Student: The target is thymidine kinase: MAQLFFRYGAMSSGKTIEILKVAHNYEAQGRKIALMTSGLDNRSGVGTVASRIGIHRKAIPITEEMDLFEYIKEMNNHDLADGDGKLACVLIDEAQFLKRHHVLECAKIVDEFNIPVMTFGLKNDFQNHLFEGSENLLIFADKIEEMKTICHYCGHKATMNLRINNGKPVYEGEQVQIGGDESYYPVCRYHYFHPNVVR

The starting nanobody, numbered sequentially along its chain, is: QVQLVESGGGLVQAGGSLRLSCAASGFTISRYDTWWYRQAPGKEREWVAAIFWVRGLTWYADSVKGRFTISRDNAKNTVYLQMNSLKPEDTAVYYCNVYDSVSGRGPPDYWGQGTQVTVSA

Folding the sequences together gives this model.
């Protein structure tokens, strides 16, 4: 029975590399996948999935109005011509930006087509509120997995993202800010509140 | 022999319009996604618009949304980019790229040669 997965982690947890690795594994078996993203950053190639090591894959952009169930249904119904004629998996990057209806549509893809849907993203924003997509995936996913990352300051497990602007921590602002000069660092809870403190 | 040929570029005054064409030969363009990119001098190539083979879904970069329209004519095996209300910031070489959003079918990743668009103030 196919499942809906939510794999989350702080920045630098390897989410994008893992997506590309999963896609490669399906392709090596001659299986067909749909790679999608709801990313917002034009300079990072909105509509692409990329890693720091320069591996790039174009992806289907998820717009707010898009019905994911109907899109995948039509993709499966258009004779894929090669192999099974059915998608083996749907991969979704930047899943924290999904709307609630998108998450419900992902569940419907799993339930009605028996196609696994694997979503990857952040859990909490830099103020430690849930993103809409993440909140709903925590509710509706069958499997929830944390991808580990290491705190920028101490090397212990990071669970939060600290926003830095002009060398200073920023604790308030827009949940999403595209095109700024901010940096984000994965941090543990202690160093979220006490940046630059050696411990 | 696979080929993509862009055409329709040129010099136009701000506020004007151009229609770019991406004509495909050697394959059926409607079986794949078509992307338009642009590259201004001294800048990195940026994505502008896309049309996907499933449902003819279209998608636009924020900088061009509402001004540009991507469309496909299957009988002519051609994708178009209608560019309206052109601004000097739209000056660039425009490239079409054909890509397959269904992974595992073997990726066509074909690029055209580019067509120059120049928008004068």
């Amino acid at each position: 029975m196919a499942q809906l997965f939510f794999r989350y982690g702080a920045m630098s947890s390897g989410k994008t590399i893992e997506i590309l690795k999963v896609a490669h594994n399906y392709e090596a078996q001659g299986r067909k996948i749909a790679l999608m993203t709801s990313g917002l950053d034009n300079r990072s190639g909105v509509g692409t999935v990329a890693s720091r090591i320069g591996i790039h894959r174009k992806a289907i952009p998820i717009t707010e109005e898009m019905d994911l169930f109907e899109y995948i249904k039509e993709m499966n119904n258009h004779d894929l011509a090669d192999g099974d004629g059915k998608l083996a998996c749907v991969l979704i990057d930047e899943a924290q930006f999904l709307k609630r209806h998108h998450v419900l549509e992902c569940a419907k893809i799993v339930d009605e087509f028996n196609i696994p849907v694997m979503t990857f993203g952040l859990k909490n924003d830099f103020q430690n509120h849930l993103f809409e997509g993440s909140e709903n995936l925590l509710i509706f996913a069958d499997k929830i997995e944390e991808m580990k990352t290491i705190c920028h300051y101490c090397g212990h497990k990071a669970t939060m993202n600290l926003r830095i602007n002009n060398g200073k921590p920023v604790y308030e602002g827009e949940q999403v800010q595209i095109g700024g000069d901010e940096s984000y660092y994965p941090v543990c809870r202690y160093h979220y509140f006490h940046p630059n403190v050696v411990r | 022999q696979v080929q993509l040929v862009e055409s329709g570029g040129g010099l136009v005054q701000a506020g004007g319009s151009l229609r770019l064409s991406c004509a495909a030969s050697g394959f059926t363009i409607s079986r794949y996604d078509t992307w338009w990119y642009r590259q201004a001098p001294g800048k990195e190539r940026e994505w502008v618009a896309a049309i996907f083979w499933v449902r003819g879904l279209t998608w636009y970069a924020d900088s061009v949304k509402g001004r540009f329209t991507i469309s496909r004519d299957n009988a002519k095996n051609t994708v178009y980019l209608q560019m309206n209300s052109l601004k000097p910031e739209d000056t660039a070489v425009y490239y079409c790229n054909v890509y397959d959003s269904v992974s595992g079918r073997g990726p066509p990743d074909y690029w055209g040669q580019g067509t120059q668009v120049t928008v004068s103030a």

Tutor: All structures and binding changes here are predictions from a model that scores interfaces, not measurements.

Student: The first candidate has V102→Y and S103→G in CDR3. V102 touches target K32 and M75, while S103 hydrogen-bonds to target E27, R57 and the I33 backbone. What happens?

Tutor: It is far inferior to the start by the score, with no reliable pose. Glycine removes a hydroxyl and loosens the loop, which may matter, but the tyrosine could share the blame.

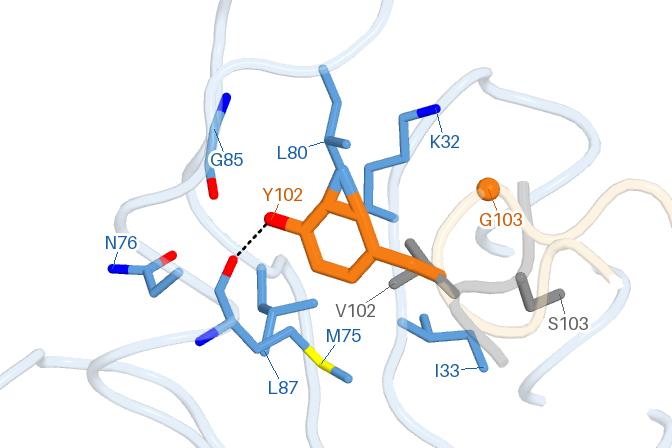
V102→Y and S103→G near target K32, I33 and M75, with old side chains gray, new ones orange and target residues blue. Here and below, any dashes link polar atoms that lie close in one sampled model; only those that persist from model to model count as bonds in the text.

Student: What about G104→N with D109→G? In CDR3, G104 grazes target E27 and R31, and D109 grazes target K58.

Tutor: The score rates this inferior, and its placement is uncertain. Such faint contacts explain little, so the start remains the running best.

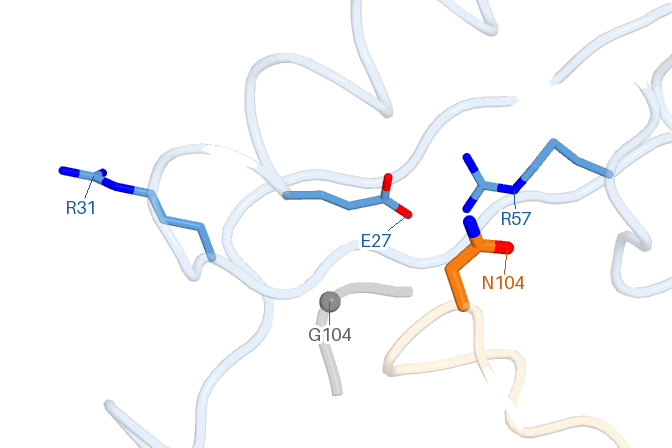
G104→N, overlaid on the earlier pose, beside target E27, R31 and R57.

Student: Suppose V102→Y comes with W59→V instead? W59, in CDR2, rests on target V46, P61 and T63.

Tutor: The score is about level, so neither is kept. Y102 adds target L80 and L87, but V59 touches only T63, and binder S103 loses hydrogen bonds. Gains and losses may cancel. Since tyrosine can fit here, S103→G looks more suspect in the first candidate.

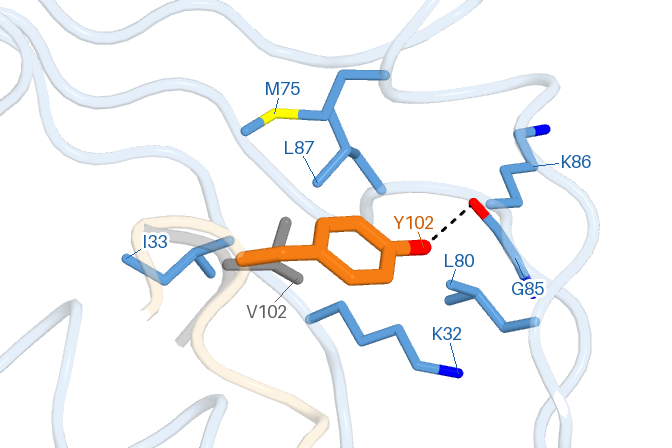
V102→Y among target K32, M75, L80 and L87.

Student: And G104→A with R105→D? R105 lies against target K32.

Tutor: That pair is inferior by the score and has no dependable pose. Aspartate beside lysine sounds attractive, but target D82 is nearby too. Alternatively, the loop may need glycine's flexibility at 104.

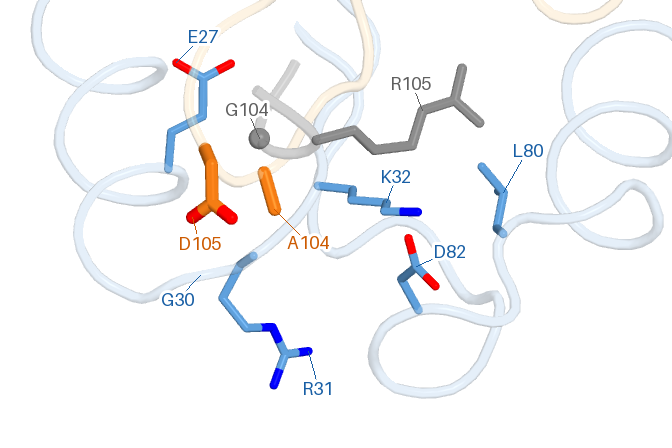
G104→A and R105→D near target E27, R31, K32 and D82.

Student: How does L57→Y with W59→V fare? L57, also in CDR2, contacts target Y71.

Tutor: By the score it is superior, and becomes the running best. Y57 keeps target Y71, adds M66 and hydrogen-bonds to T63, while V59 sits on P61. The framework also picks up target N42. Tyrosine offers both a ring and a hydroxyl, and the smaller valine may make room for it.

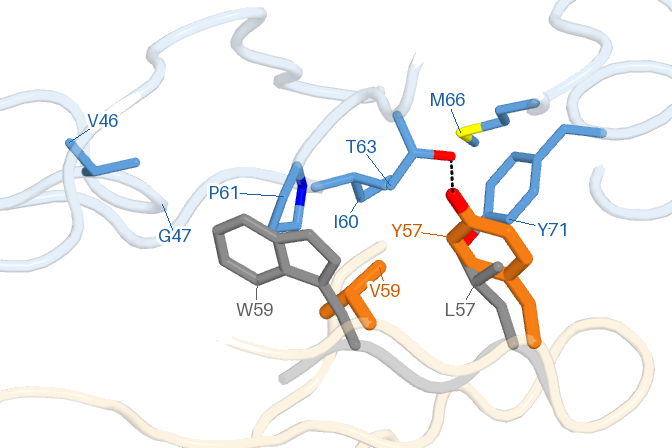
L57→Y and W59→V by target P61, T63, M66 and Y71.

Student: From there, what if Y57→H alters those new contacts and R105→W alters the one with target K32?

Tutor: The score hardly moves, and the running best stands. H57 retains target M66 and Y71 and hydrogen-bonds to the P61 backbone, so another polar ring seems acceptable. W105 adds target L80 without evident benefit.

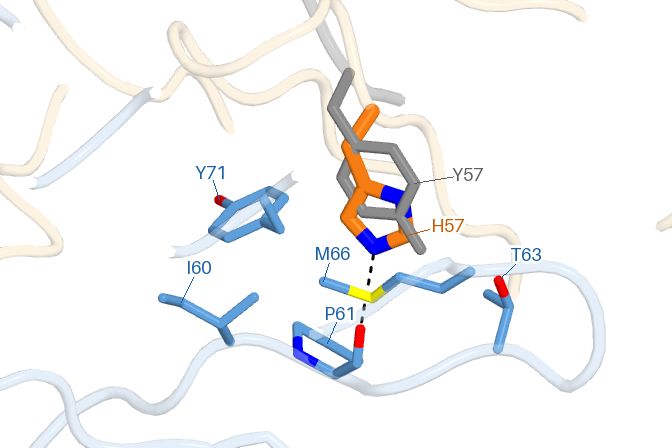
Y57→H beside target P61, T63, M66 and Y71.

Student: Next come W53→E and N97→P. W53, in CDR2, leans on target M75 and H78, and N97, at the base of CDR3, hydrogen-bonds to target K58.

Tutor: This scores as far inferior, with no trustworthy arrangement. Glutamate replaces a broad ring with negative charge near target D79, and proline may distort the nanobody's strand. Either could be responsible.

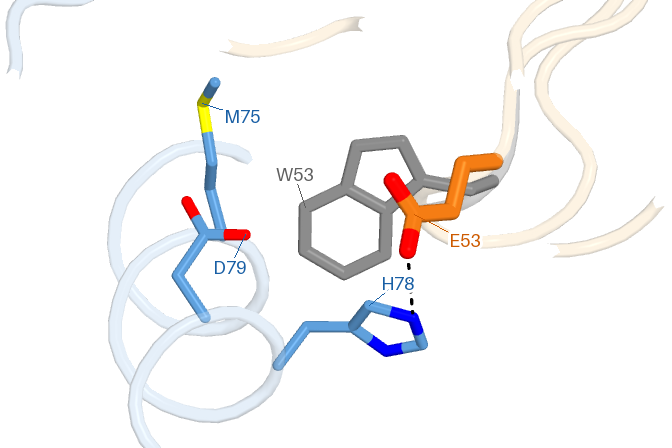
W53→E near target M75, H78 and D79.

Student: What of V54→Q with G104→E? V54, in CDR2, nestles against target Y71, E74 and M75, and G104's backbone now hydrogen-bonds to target K32.

Tutor: The result is far inferior by the score, and the model cannot place it confidently. Glutamine may be too long and polar for that helical patch, though losing G104 again clouds the reading.

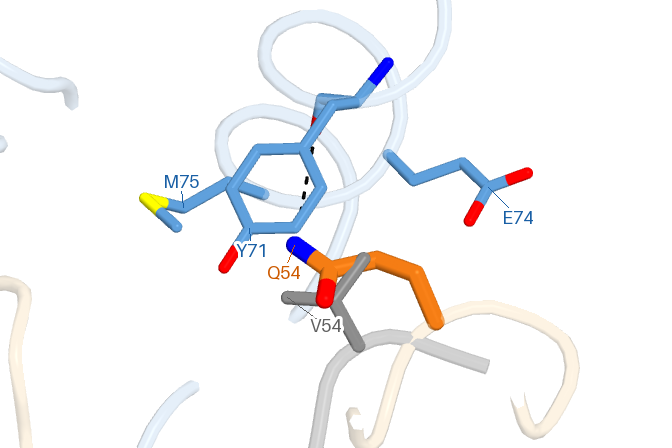
V54→Q against target Y71, E74 and M75.

Student: How about G56→N with V102→Y? G56, in CDR2, has no lasting target contact, while V102 touches target K32, M75 and L80.

Tutor: Here the score is superior, and both changes carry forward. Y102 reaches target L87 and hydrogen-bonds to the G85 backbone, although binder S103 loses its bonds to I33 and R57. The ring probably fills that hollow better. N56 still has no steady partner, but it could help by shaping CDR2, whose R55 and Y57 gain contacts.

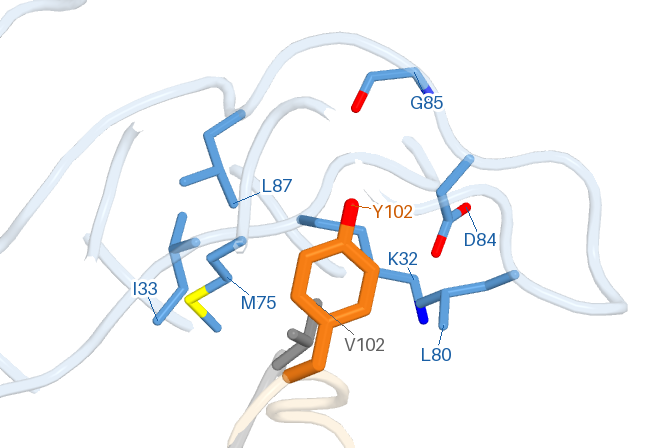
V102→Y among target K32, M75, L80, G85 and L87.

Student: Then V54→N with V59→S? These valines cover target Y71, E74 and M75, and P61 and T63, respectively.

Tutor: Far inferior, says the score, and no convincing pose emerges. Both changes put polar groups where nonpolar ones packed, plausibly making those surfaces costlier to bury.

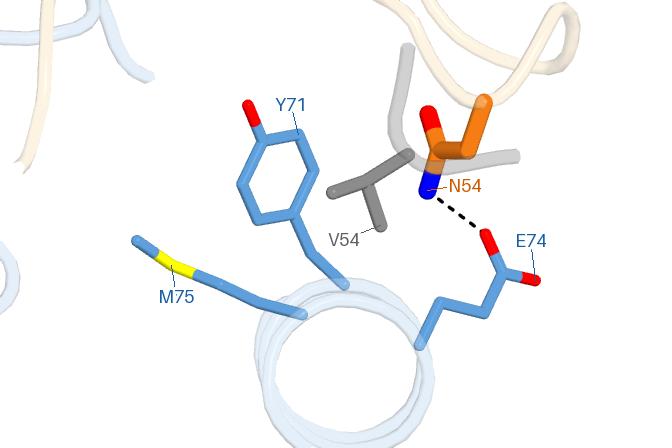
V54→N beside target Y71, E74 and M75.

Student: And Y57→V with Y102→L? Y57 spans target I60, M66 and Y71 and hydrogen-bonds to P61 and T63, while Y102 fills the hollow by target M75.

Tutor: The candidate comes out far inferior by the score. V57 keeps only target Y71, and L102 only M75 and L80. Both tyrosines' hydrogen bonds vanish, suggesting that greasy side chains alone serve these sites less well.

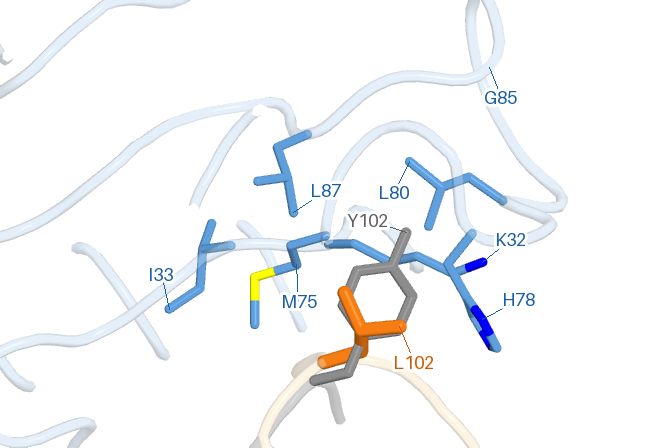
Y102→L near target K32, M75, L80 and L87.

Student: What happens with V54→F and R55→G? Next to V54's patch, R55 lies along target E70, Y71 and E74.

Tutor: The score puts it far inferior, with the pose unresolved. Phenylalanine may be too bulky for valine's place, and glycine leaves no side chain to pack at 55.

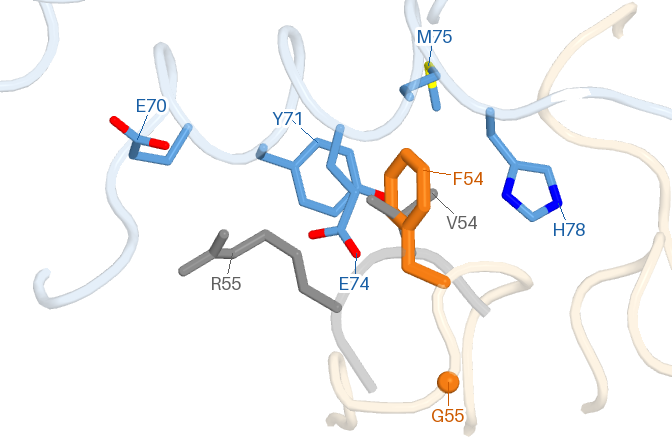
V54→F and R55→G facing target E70, Y71, E74 and M75.

Student: Take R55→L with Y102→H. The arginine faces those target glutamates, and the tyrosine bonds to the target's G85 backbone.

Tutor: This is superior by the score and takes over as the running best. L55 packs against target E70 and E74, so positive charge appears dispensable there. H102 keeps target K32 and M75 and hydrogen-bonds to D79 and the I33 backbone, and binder R31 gains a salt bridge to target D82. Those polar links may explain the gain, though neither change is isolated.

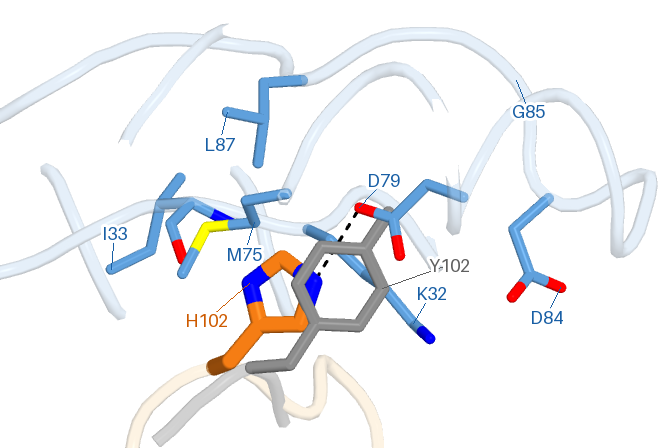
Y102→H among target K32, I33, M75 and D79.

Student: What about L55→I with Y99→F? L55 rests on target E70 and E74, and Y99, in CDR3, on target K58.

Tutor: Modest as they look, they leave it far inferior by the score. I55 trades target E70 for Y71, and F99 still meets K58. Binder R31 loses target H78, and binder W35 loses P61. Altered branching or the missing hydroxyl might shift the fit, but the contacts hardly explain so large a drop.

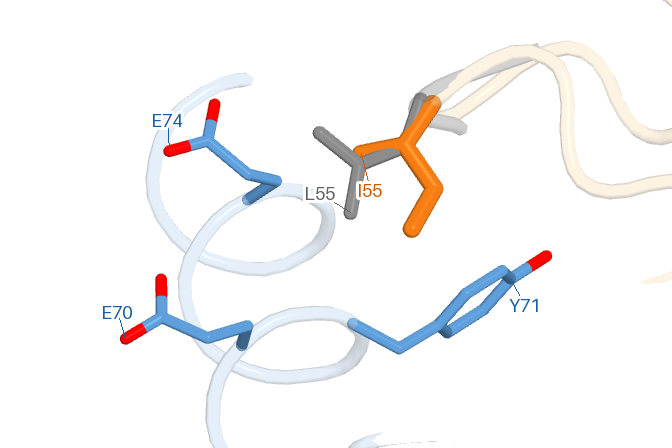
L55→I beside target E70, Y71 and E74.

Student: And Y57→K with S103→P? Y57 holds its site around target T63, while S103 now only brushes target E27 and R57.

Tutor: It ranks as inferior by the score. K57 keeps target M66, Y71 and a hydrogen bond to T63, but loses I60 and the backbone bonds. P103 touches target R57. A flexible lysine may fit less snugly than a ring, or proline may strain CDR3.

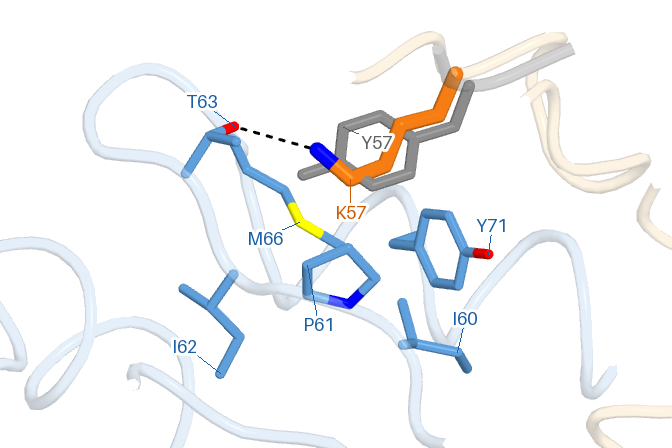
Y57→K near target I60, P61, T63, M66 and Y71.

Student: Which design is best overall?

Tutor: The one carrying R55→L, G56→N, L57→Y, W59→V and V102→H. It is far superior to the start by the score, with a confidently predicted interface: QVQLVESGGGLVQAGGSLRLSCAASGFTISRYDTWWYRQAPGKEREWVAAIFWVLNYTVYADSVKGRFTISRDNAKNTVYLQMNSLKPEDTAVYYCNVYDSHSGRGPPDYWGQGTQVTVSA

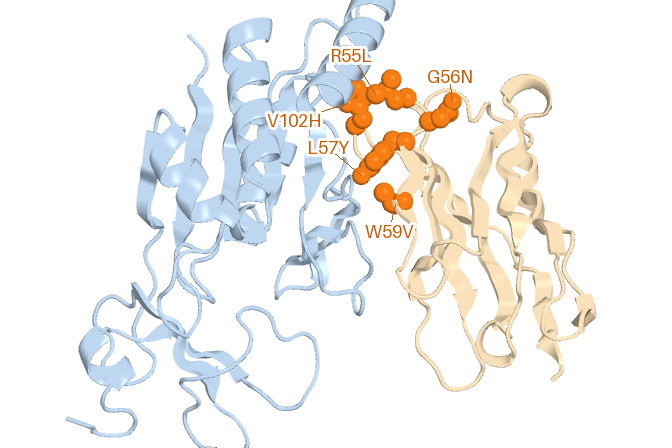
The final complex, target pale blue and binder pale orange, with changed side chains as orange spheres.

Student: So what does this target want from a binder?

Tutor: The predictions favor close CDR2 packing along the target helix from E70 to H78, with tryptophan at binder position 53, compact valine at 54 and leucine at 55. They favor a hydrogen-bonding ring at 57, especially tyrosine, against target T63, M66 and Y71, with valine beside it at 59.

In CDR3, they favor a polar ring at 102, with histidine reaching target D79 and I33. Binder W35, Y37 and Y99 surround target K58, and binder R31 pairs with target D82.

They argue against polar or bulky replacements at 54, acid at 53, stripping the rings from 57 and 102, and disturbing N97, S103 or G104. Because the changes come in pairs, each single-position preference remains an inference.